The target is a DUF2089 domain-containing protein from the Bacteroidota/Chlorobiota group, possibly just one domain of it. The site is a mostly helical surface with a short loop, and the binder is a nanobody.

Target sequence: MSEMEKRDSVLPVKCPSCNSGLVIKSLFCKNCETTVTGLYELPKILLLEKDELDFIHSFVKNSGSLKEMAKEMKLSYPTVRNYLNDLIEKLNQMENEHK

Starting nanobody: QVQLVESGGGLVQAGGSLRLSCAASRRIDDDYVMAWFRQAPGKEREFVAKIYWAGPGATYGDSVKGRFTISRDKGKNTVYLQMDSLKPEDTAVYYCAAISGDKKQNRPENVDYWGQGTQVTVSS

Co-folded model of the target and the binder:
Amino acid sequence: MSEMEKRDSVLPVKCPSCNSGLVIKSLFCKNCETTVTGLYELPKILLLEKDELDFIHSFVKNSGSLKEMAKEMKLSYPTVRNYLNDLIEKLNQMENEHK
Amino acid sequence: QVQLVESGGGLVQAGGSLRLSCAASRRIDDDYVMAWFRQAPGKEREFVAKIYWAGPGATYGDSVKGRFTISRDKGKNTVYLQMDSLKPEDTAVYYCAAISGDKKQNRPENVDYWGQGTQVTVSS
């Protein structure tokens, strides 16, 4: 994941005009310049904030260890547990939305 | 020991926007959550939004999701609530709160420090 061209932009997930969720209409292959056109839903996990995604990434790499997460984040174990529980609840709420 | 001071409340027409600020008198410990609650006349205090001080993980009450955004600036010891698409139902006194991260954070009885509150009135 290291070498992308300058990556100072974040993937937009909401329409800047009406704040509705975006979908993917076009994908571009940088190697052969093929364009894939369709109407693809963004995976729900991409709707999380970057720091939330970073937490999930580290949590999985730590084999689900809240103690390792607490060390990495320099927070108390109960605070990290609460943070994880909040994130789980957010993910559950996103699954319950049909739009 | 920590004093929280809200500002930015006022009168606004439905559909409008306001931005609330809450400045803390001392540095906030990373193990804290900052939150906004609101109270309409005759109602109990209602959870609006919270943000972990160490990271920008934010959670919102169902009635404000998609319209309100909580943020913080650690350098200024300040938490913000951007309120867009305001409705008359959003009329309330808005309170800033600081809550230890190890508590259940959407309950007013667990709040360690309250601000004095700032009135938001949304006219139709």

Numbering runs sequentially along each chain rather than following an antibody scheme, and mutations are always in the nanobody. All structures and binding changes here come from a computer model's assessment of predicted interfaces, with nothing measured.

At the start, the nanobody's D31 in CDR1 meets target S76 and T79, its K50 and Y52 in CDR2 engage target D86, and its CDR3 backbone lies along target T79 and N82. This is the initial baseline, meaning the best design so far, which each variant is built on and compared with.

Y52->V is predicted to weaken binding sharply. The tyrosine rests against target T79, Y83 and D86 and hydrogen bonds to D86 and the backbone of N82 and Y83. With valine, the model finds no reliable pose, plausibly because a short, nonpolar side chain has neither the reach nor the bonding group.

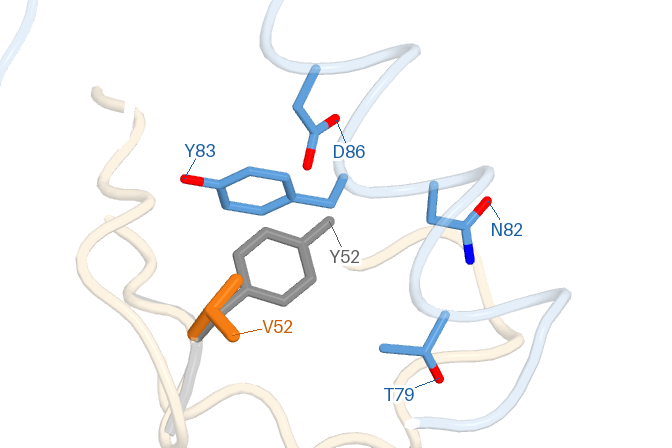
Y52->V, overlaid on the earlier pose near target T79, N82, Y83 and D86, with the old side chain gray, the new one orange and target residues blue. Throughout, dashed lines are the polar contacts of just the one model drawn; the discussion ignores those that don't recur across predictions.

D31->T is expected to hurt. The aspartate hydrogen bonds to target S76, including its backbone, and to T79. The variant's placement is uncertain, but a likely cost is the carboxylate, which accepts hydrogen bonds well from hydroxyls and backbone amides.

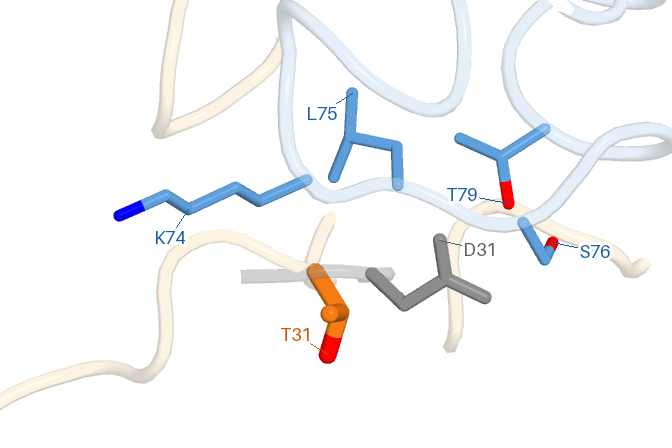
D31->T beside target K74, L75, S76 and T79.

K103->T with Q105->H, both in CDR3, leaves predicted binding about the same, so the baseline stays. Position 103 bonds to target N82 through its backbone, which threonine does too, and position 105 only grazes the target with either residue.

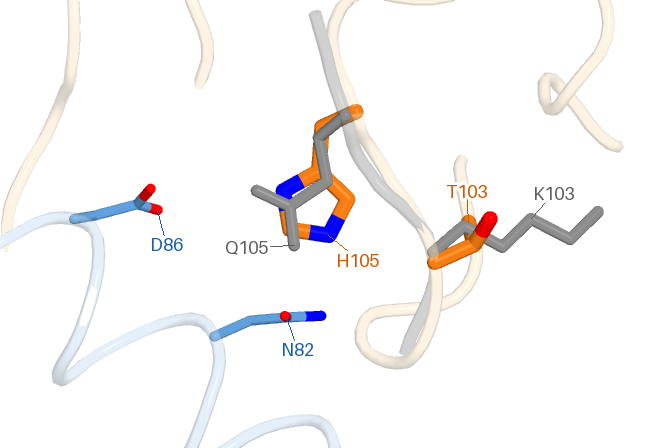
K103->T and Q105->H near target N82 and D86.

Combining K50->N, P56->A, G57->K and K103->Q gives a much poorer predicted binder, with no dependable pose. Asparagine cannot reproduce the lysine's salt bridge to target D86, and the proline that lay against target D51 is gone. Either could matter, but the mutations cannot be separated.

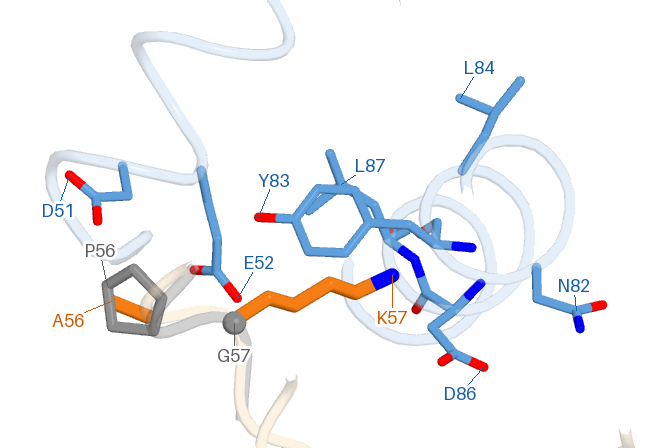
P56->A and G57->K, overlaid on the earlier pose near target D51, E52, Y83, D86 and L87.

G101->I plus K103->Y is predicted to impair binding severely. Both original residues reach target N82 through their backbones. The variant cannot be placed confidently; the added bulk may keep CDR3 from lying close enough.

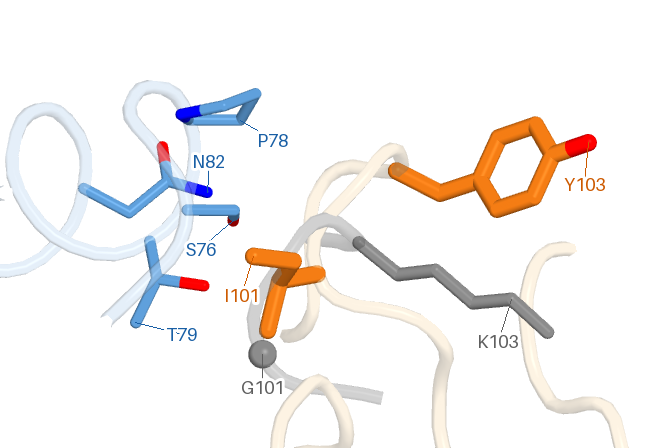
G101->I and K103->Y near target S76, P78, T79 and N82.

G55->I in CDR2 is expected to help. The glycine hardly reaches target D51, whereas isoleucine nestles against D51, M73 and Y83. Methionine and a tyrosine ring are good partners for a hydrophobic side chain, so the gain probably comes from covering that patch. This becomes the baseline.

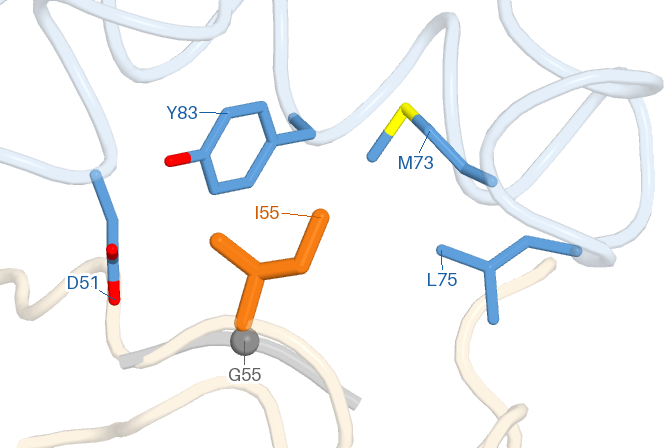
G55->I among target D51, M73, L75 and Y83.

T59->H with K103->L makes no real difference to predicted binding and is not kept. The histidine leans on target D86, and leucine retains the backbone bond to target N82. Meanwhile, the nanobody's D31 gives up some hydrogen bonds to target S76 and T79 for other contacts, so gains and losses may cancel.

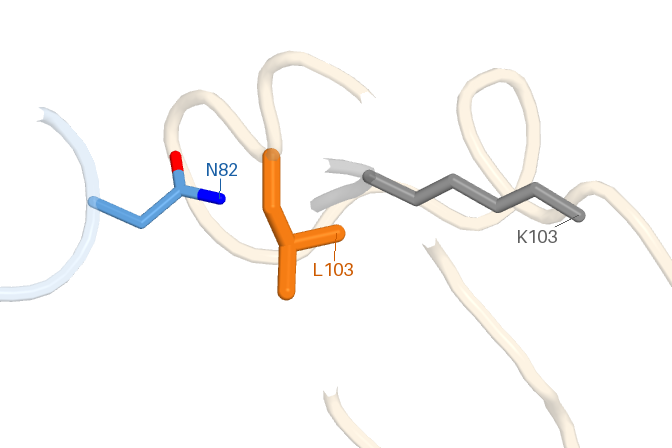
K103->L beside target N82.

The variant with D31->E, Y52->F, A58->H and G101->S is expected to be a weaker binder. Glutamate preserves the bonds to target S76 and T79, but phenylalanine, lacking a hydroxyl, loses those to target N82, Y83 and D86. Histidine trades a backbone bond to target K90 for contact with E49. Serine adds a bond to target T79, while nanobody residues 102 and 103 lose backbone bonds. The lost hydrogen bonding is a plausible cause, though no single mutation can be blamed.

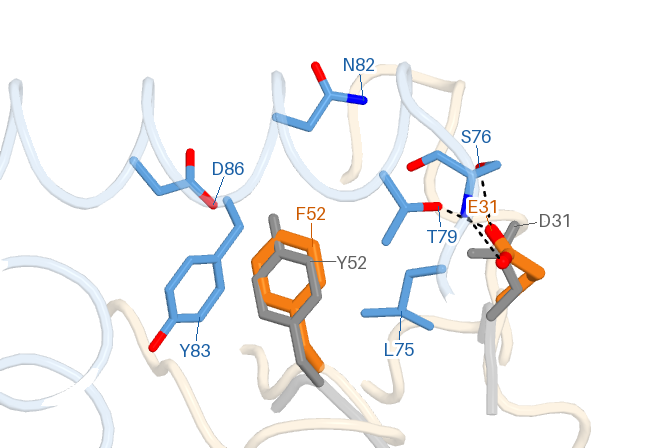
Y52->F and D31->E near target L75, S76, T79, N82, Y83 and D86.

G57->F leaves predicted binding essentially unchanged and is not carried forward. The ring lies across target E52, Y83, D86, L87 and K90, where glycine made little contact. However, the nanobody's I55 leaves target D51 and its A58 loses the bond to target K90, which may offset the new packing.

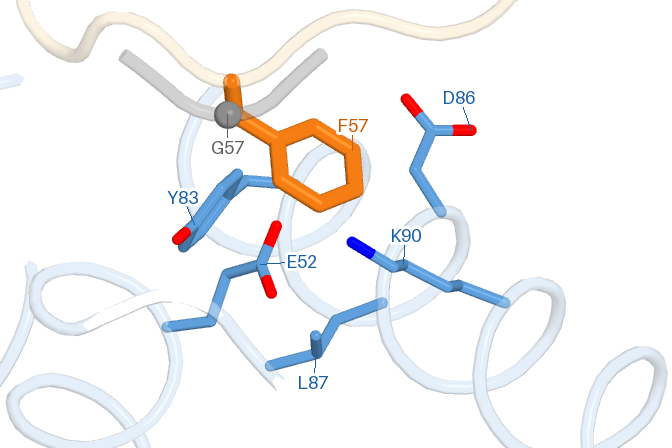
G57->F against target E52, Y83, D86, L87 and K90.

D31->E with D102->S is predicted to strengthen binding, and both join the baseline. Glutamate keeps the hydrogen bonds to target S76 and T79, with its packing shifted toward S76. Serine, like the aspartate before it, touches target P78 and bonds to T79 through its backbone. The contacts change too little to explain the gain.

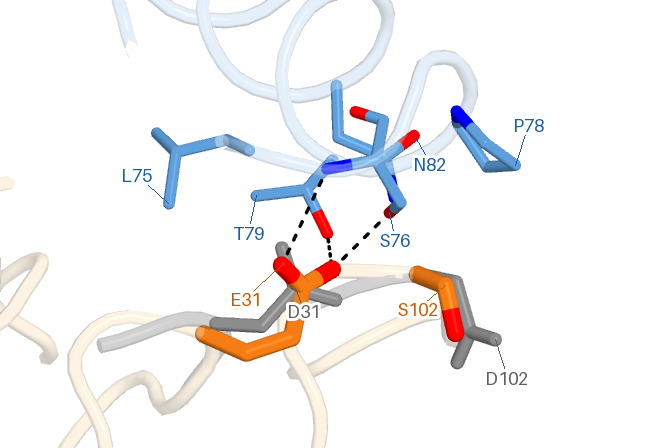
D31->E and D102->S near target L75, S76, P78, T79 and N82.

Together, D30->N, Y52->H, G57->F and I99->R make a better predicted binder and form the new baseline. Histidine loses tyrosine's bonds to the target backbone but still packs against target Y83 and bonds to D86. The phenylalanine now covers target D51, E52, F55, Y83 and L87, and the nanobody's I55 gains a backbone bond to target Y83. Position 30 only brushes target L75, and 99 makes no lasting contact. Since G57->F was neutral alone, its benefit, if any, seems to depend on the surrounding changes.

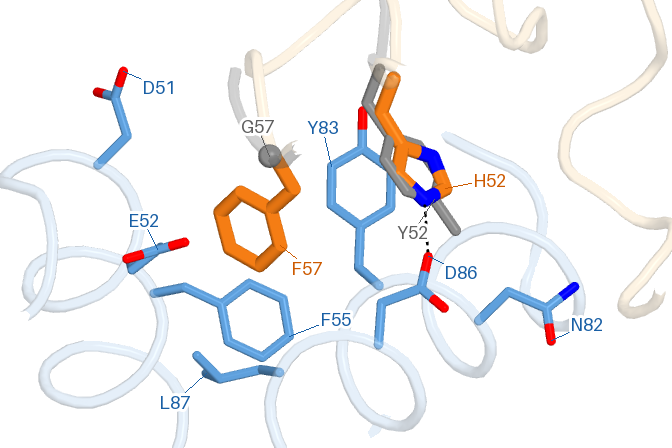
Y52->H and G57->F among target D51, E52, F55, N82, Y83, D86 and L87.

A54->K with P56->V is expected to hurt considerably. Lysine keeps alanine's contact with target L75 and adds a bond to the backbone of M73, while the valine backbone bonds to target D51. Yet the nanobody's I55 loses its bond to target Y83, and its F57 slips off target D51 and F55. The new bonds apparently come at the cost of how CDR2 sits.

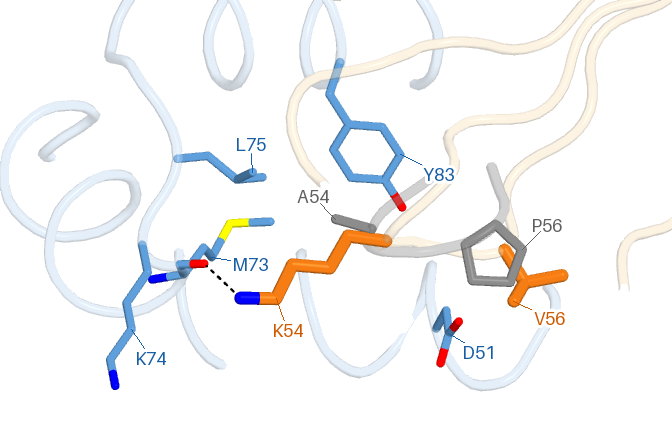
A54->K and P56->V near target D51, M73, K74, L75 and Y83.

E31->Q, K50->R, H52->N and G101->I together are predicted to weaken binding greatly, and no trustworthy pose emerges. They alter the partners of target S76, T79, N82 and D86 all at once, so the cause remains open.

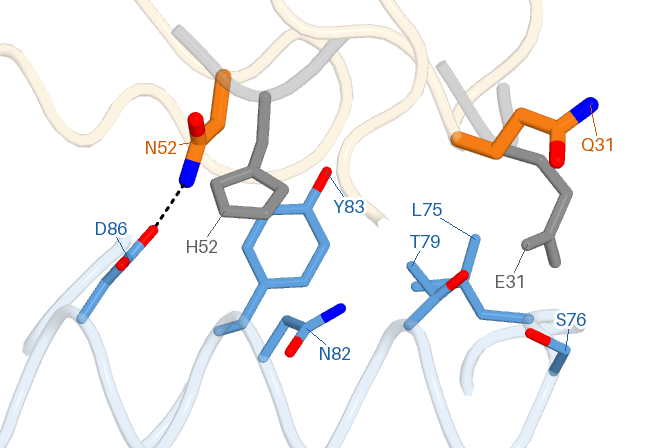
E31->Q and H52->N near target L75, S76, T79, N82, Y83 and D86.

A variant carrying N30->I, K50->R, F57->K and G101->S is a far poorer predicted binder, again without a reliable placement. One suspect is the flexible, charged lysine replacing a ring that covered target F55, Y83 and L87, but the D86 salt bridge and the CDR3 glycine are altered too.

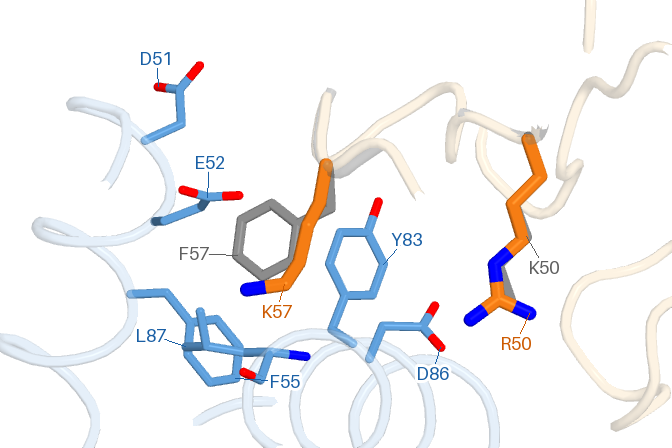
F57->K and K50->R, overlaid on the earlier pose near target D51, E52, F55, Y83, D86 and L87.

E31->H, F57->N, T59->H and K104->L are expected to give a much weaker binder, whose pose is uncertain. Positions 59 and 104 had only glancing contacts, so the likelier costs are the carboxylate at target S76 and T79 and the ring on the hydrophobic patch.

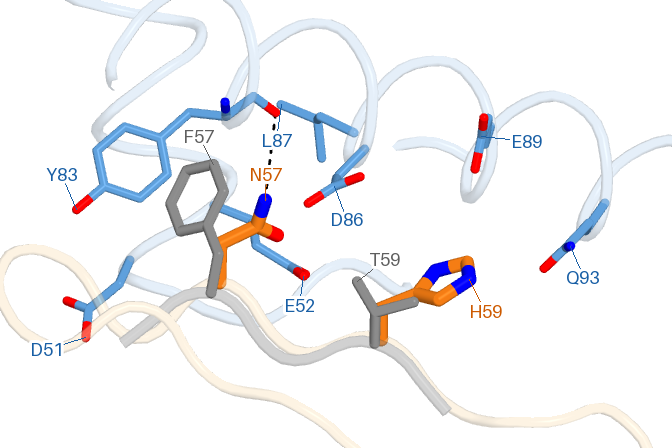
F57->N and T59->H near target D51, E52, Y83, D86, L87, E89 and Q93.

I55->F with S102->R is predicted to impair binding heavily. Phenylalanine still touches target M73 and Y83 but loses the D51 contact and the backbone bond to Y83. Arginine keeps the backbone bonds to target T79 and N82 and also reaches S76 and P78. The ring may fit worse than isoleucine, though arginine could share the blame.

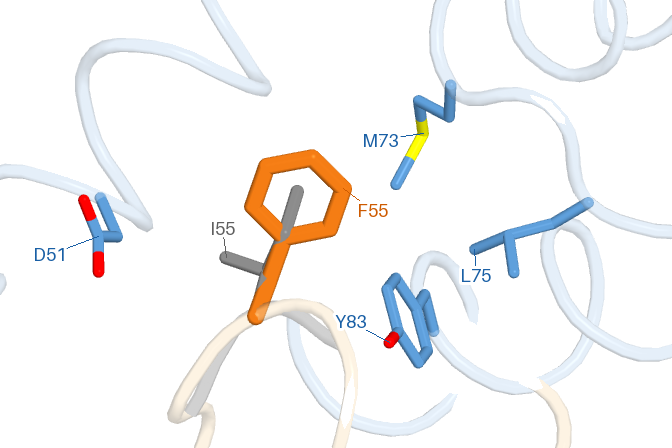
I55->F among target D51, M73, L75 and Y83.

K50->R plus G101->S is expected to hurt. Arginine maintains the salt bridge to target D86, and serine keeps the backbone bond to N82. The serine also presses on target T79, while the nanobody's E31 loses its packing there and its S102 loses a backbone bond. That suggests crowding, although the arginine's effect is not isolated.

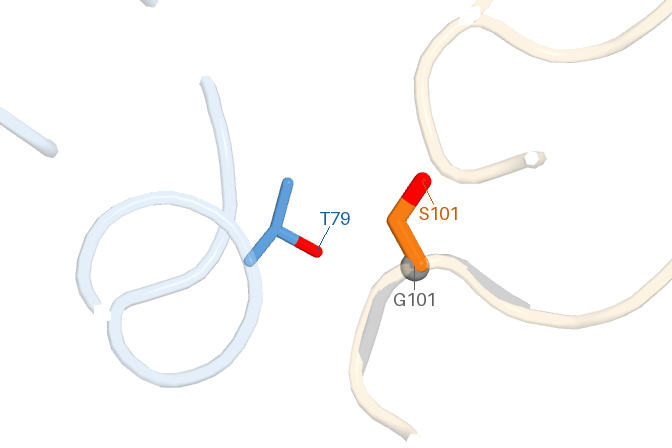
G101->S beside target T79.

F57->H is predicted to weaken binding by a wide margin. Histidine hydrogen bonds to target E52 and the backbone of D86 and still touches Y83 and L87, but it shifts toward K90 and away from D51 and F55. The nanobody's I55 also loses its bond to target Y83. In this baseline, a polar ring seems a poor substitute for phenylalanine's hydrophobic face.

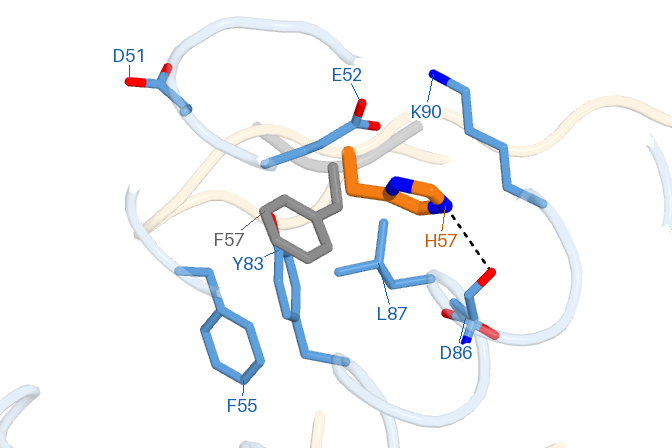
F57->H among target D51, E52, F55, Y83, D86, L87 and K90.

The best design overall carries D30->N, D31->E, Y52->H, G55->I, G57->F, I99->R and D102->S. It is a far better predicted binder than the start, with moderate confidence in its modelled interface.

Final nanobody: QVQLVESGGGLVQAGGSLRLSCAASRRIDNEYVMAWFRQAPGKEREFVAKIHWAIPFATYGDSVKGRFTISRDKGKNTVYLQMDSLKPEDTAVYYCAARSGSKKQNRPENVDYWGQGTQVTVSS

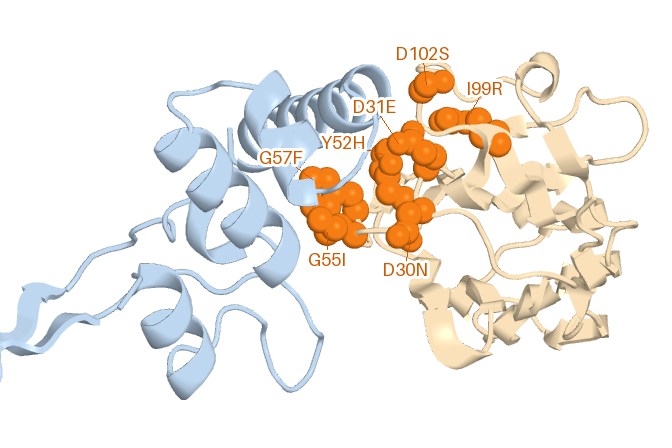
The whole final complex, with the target pale blue, the nanobody pale orange and side chains that differ from the start as orange spheres.

For this target, the predictions favor hydrophobic packing from CDR2 flanked by polar contacts. Isoleucine at nanobody position 55 covers target M73 and Y83 and is the only gain traced to a single mutation. Phenylalanine at 57 extends that cover to target F55 and L87 in the final design. Target D86 is best served by lysine at 50 and a hydrogen-bonding ring, histidine or tyrosine, at 52, while target S76 and T79 suit a carboxylate at 31. Nanobody positions 101 to 103 hold target T79 and N82 through their backbones, with glycine preferred at 101 and some freedom at 103.

The predictions argue against valine at 52, threonine at 31 and polar replacements for the phenylalanine at 57. Less firmly, since these were only tried in combination, they disfavor replacing K50 or P56 and enlarging positions 54 or 101. Avoid adding hydrogen bonds at the expense of the packing around target Y83.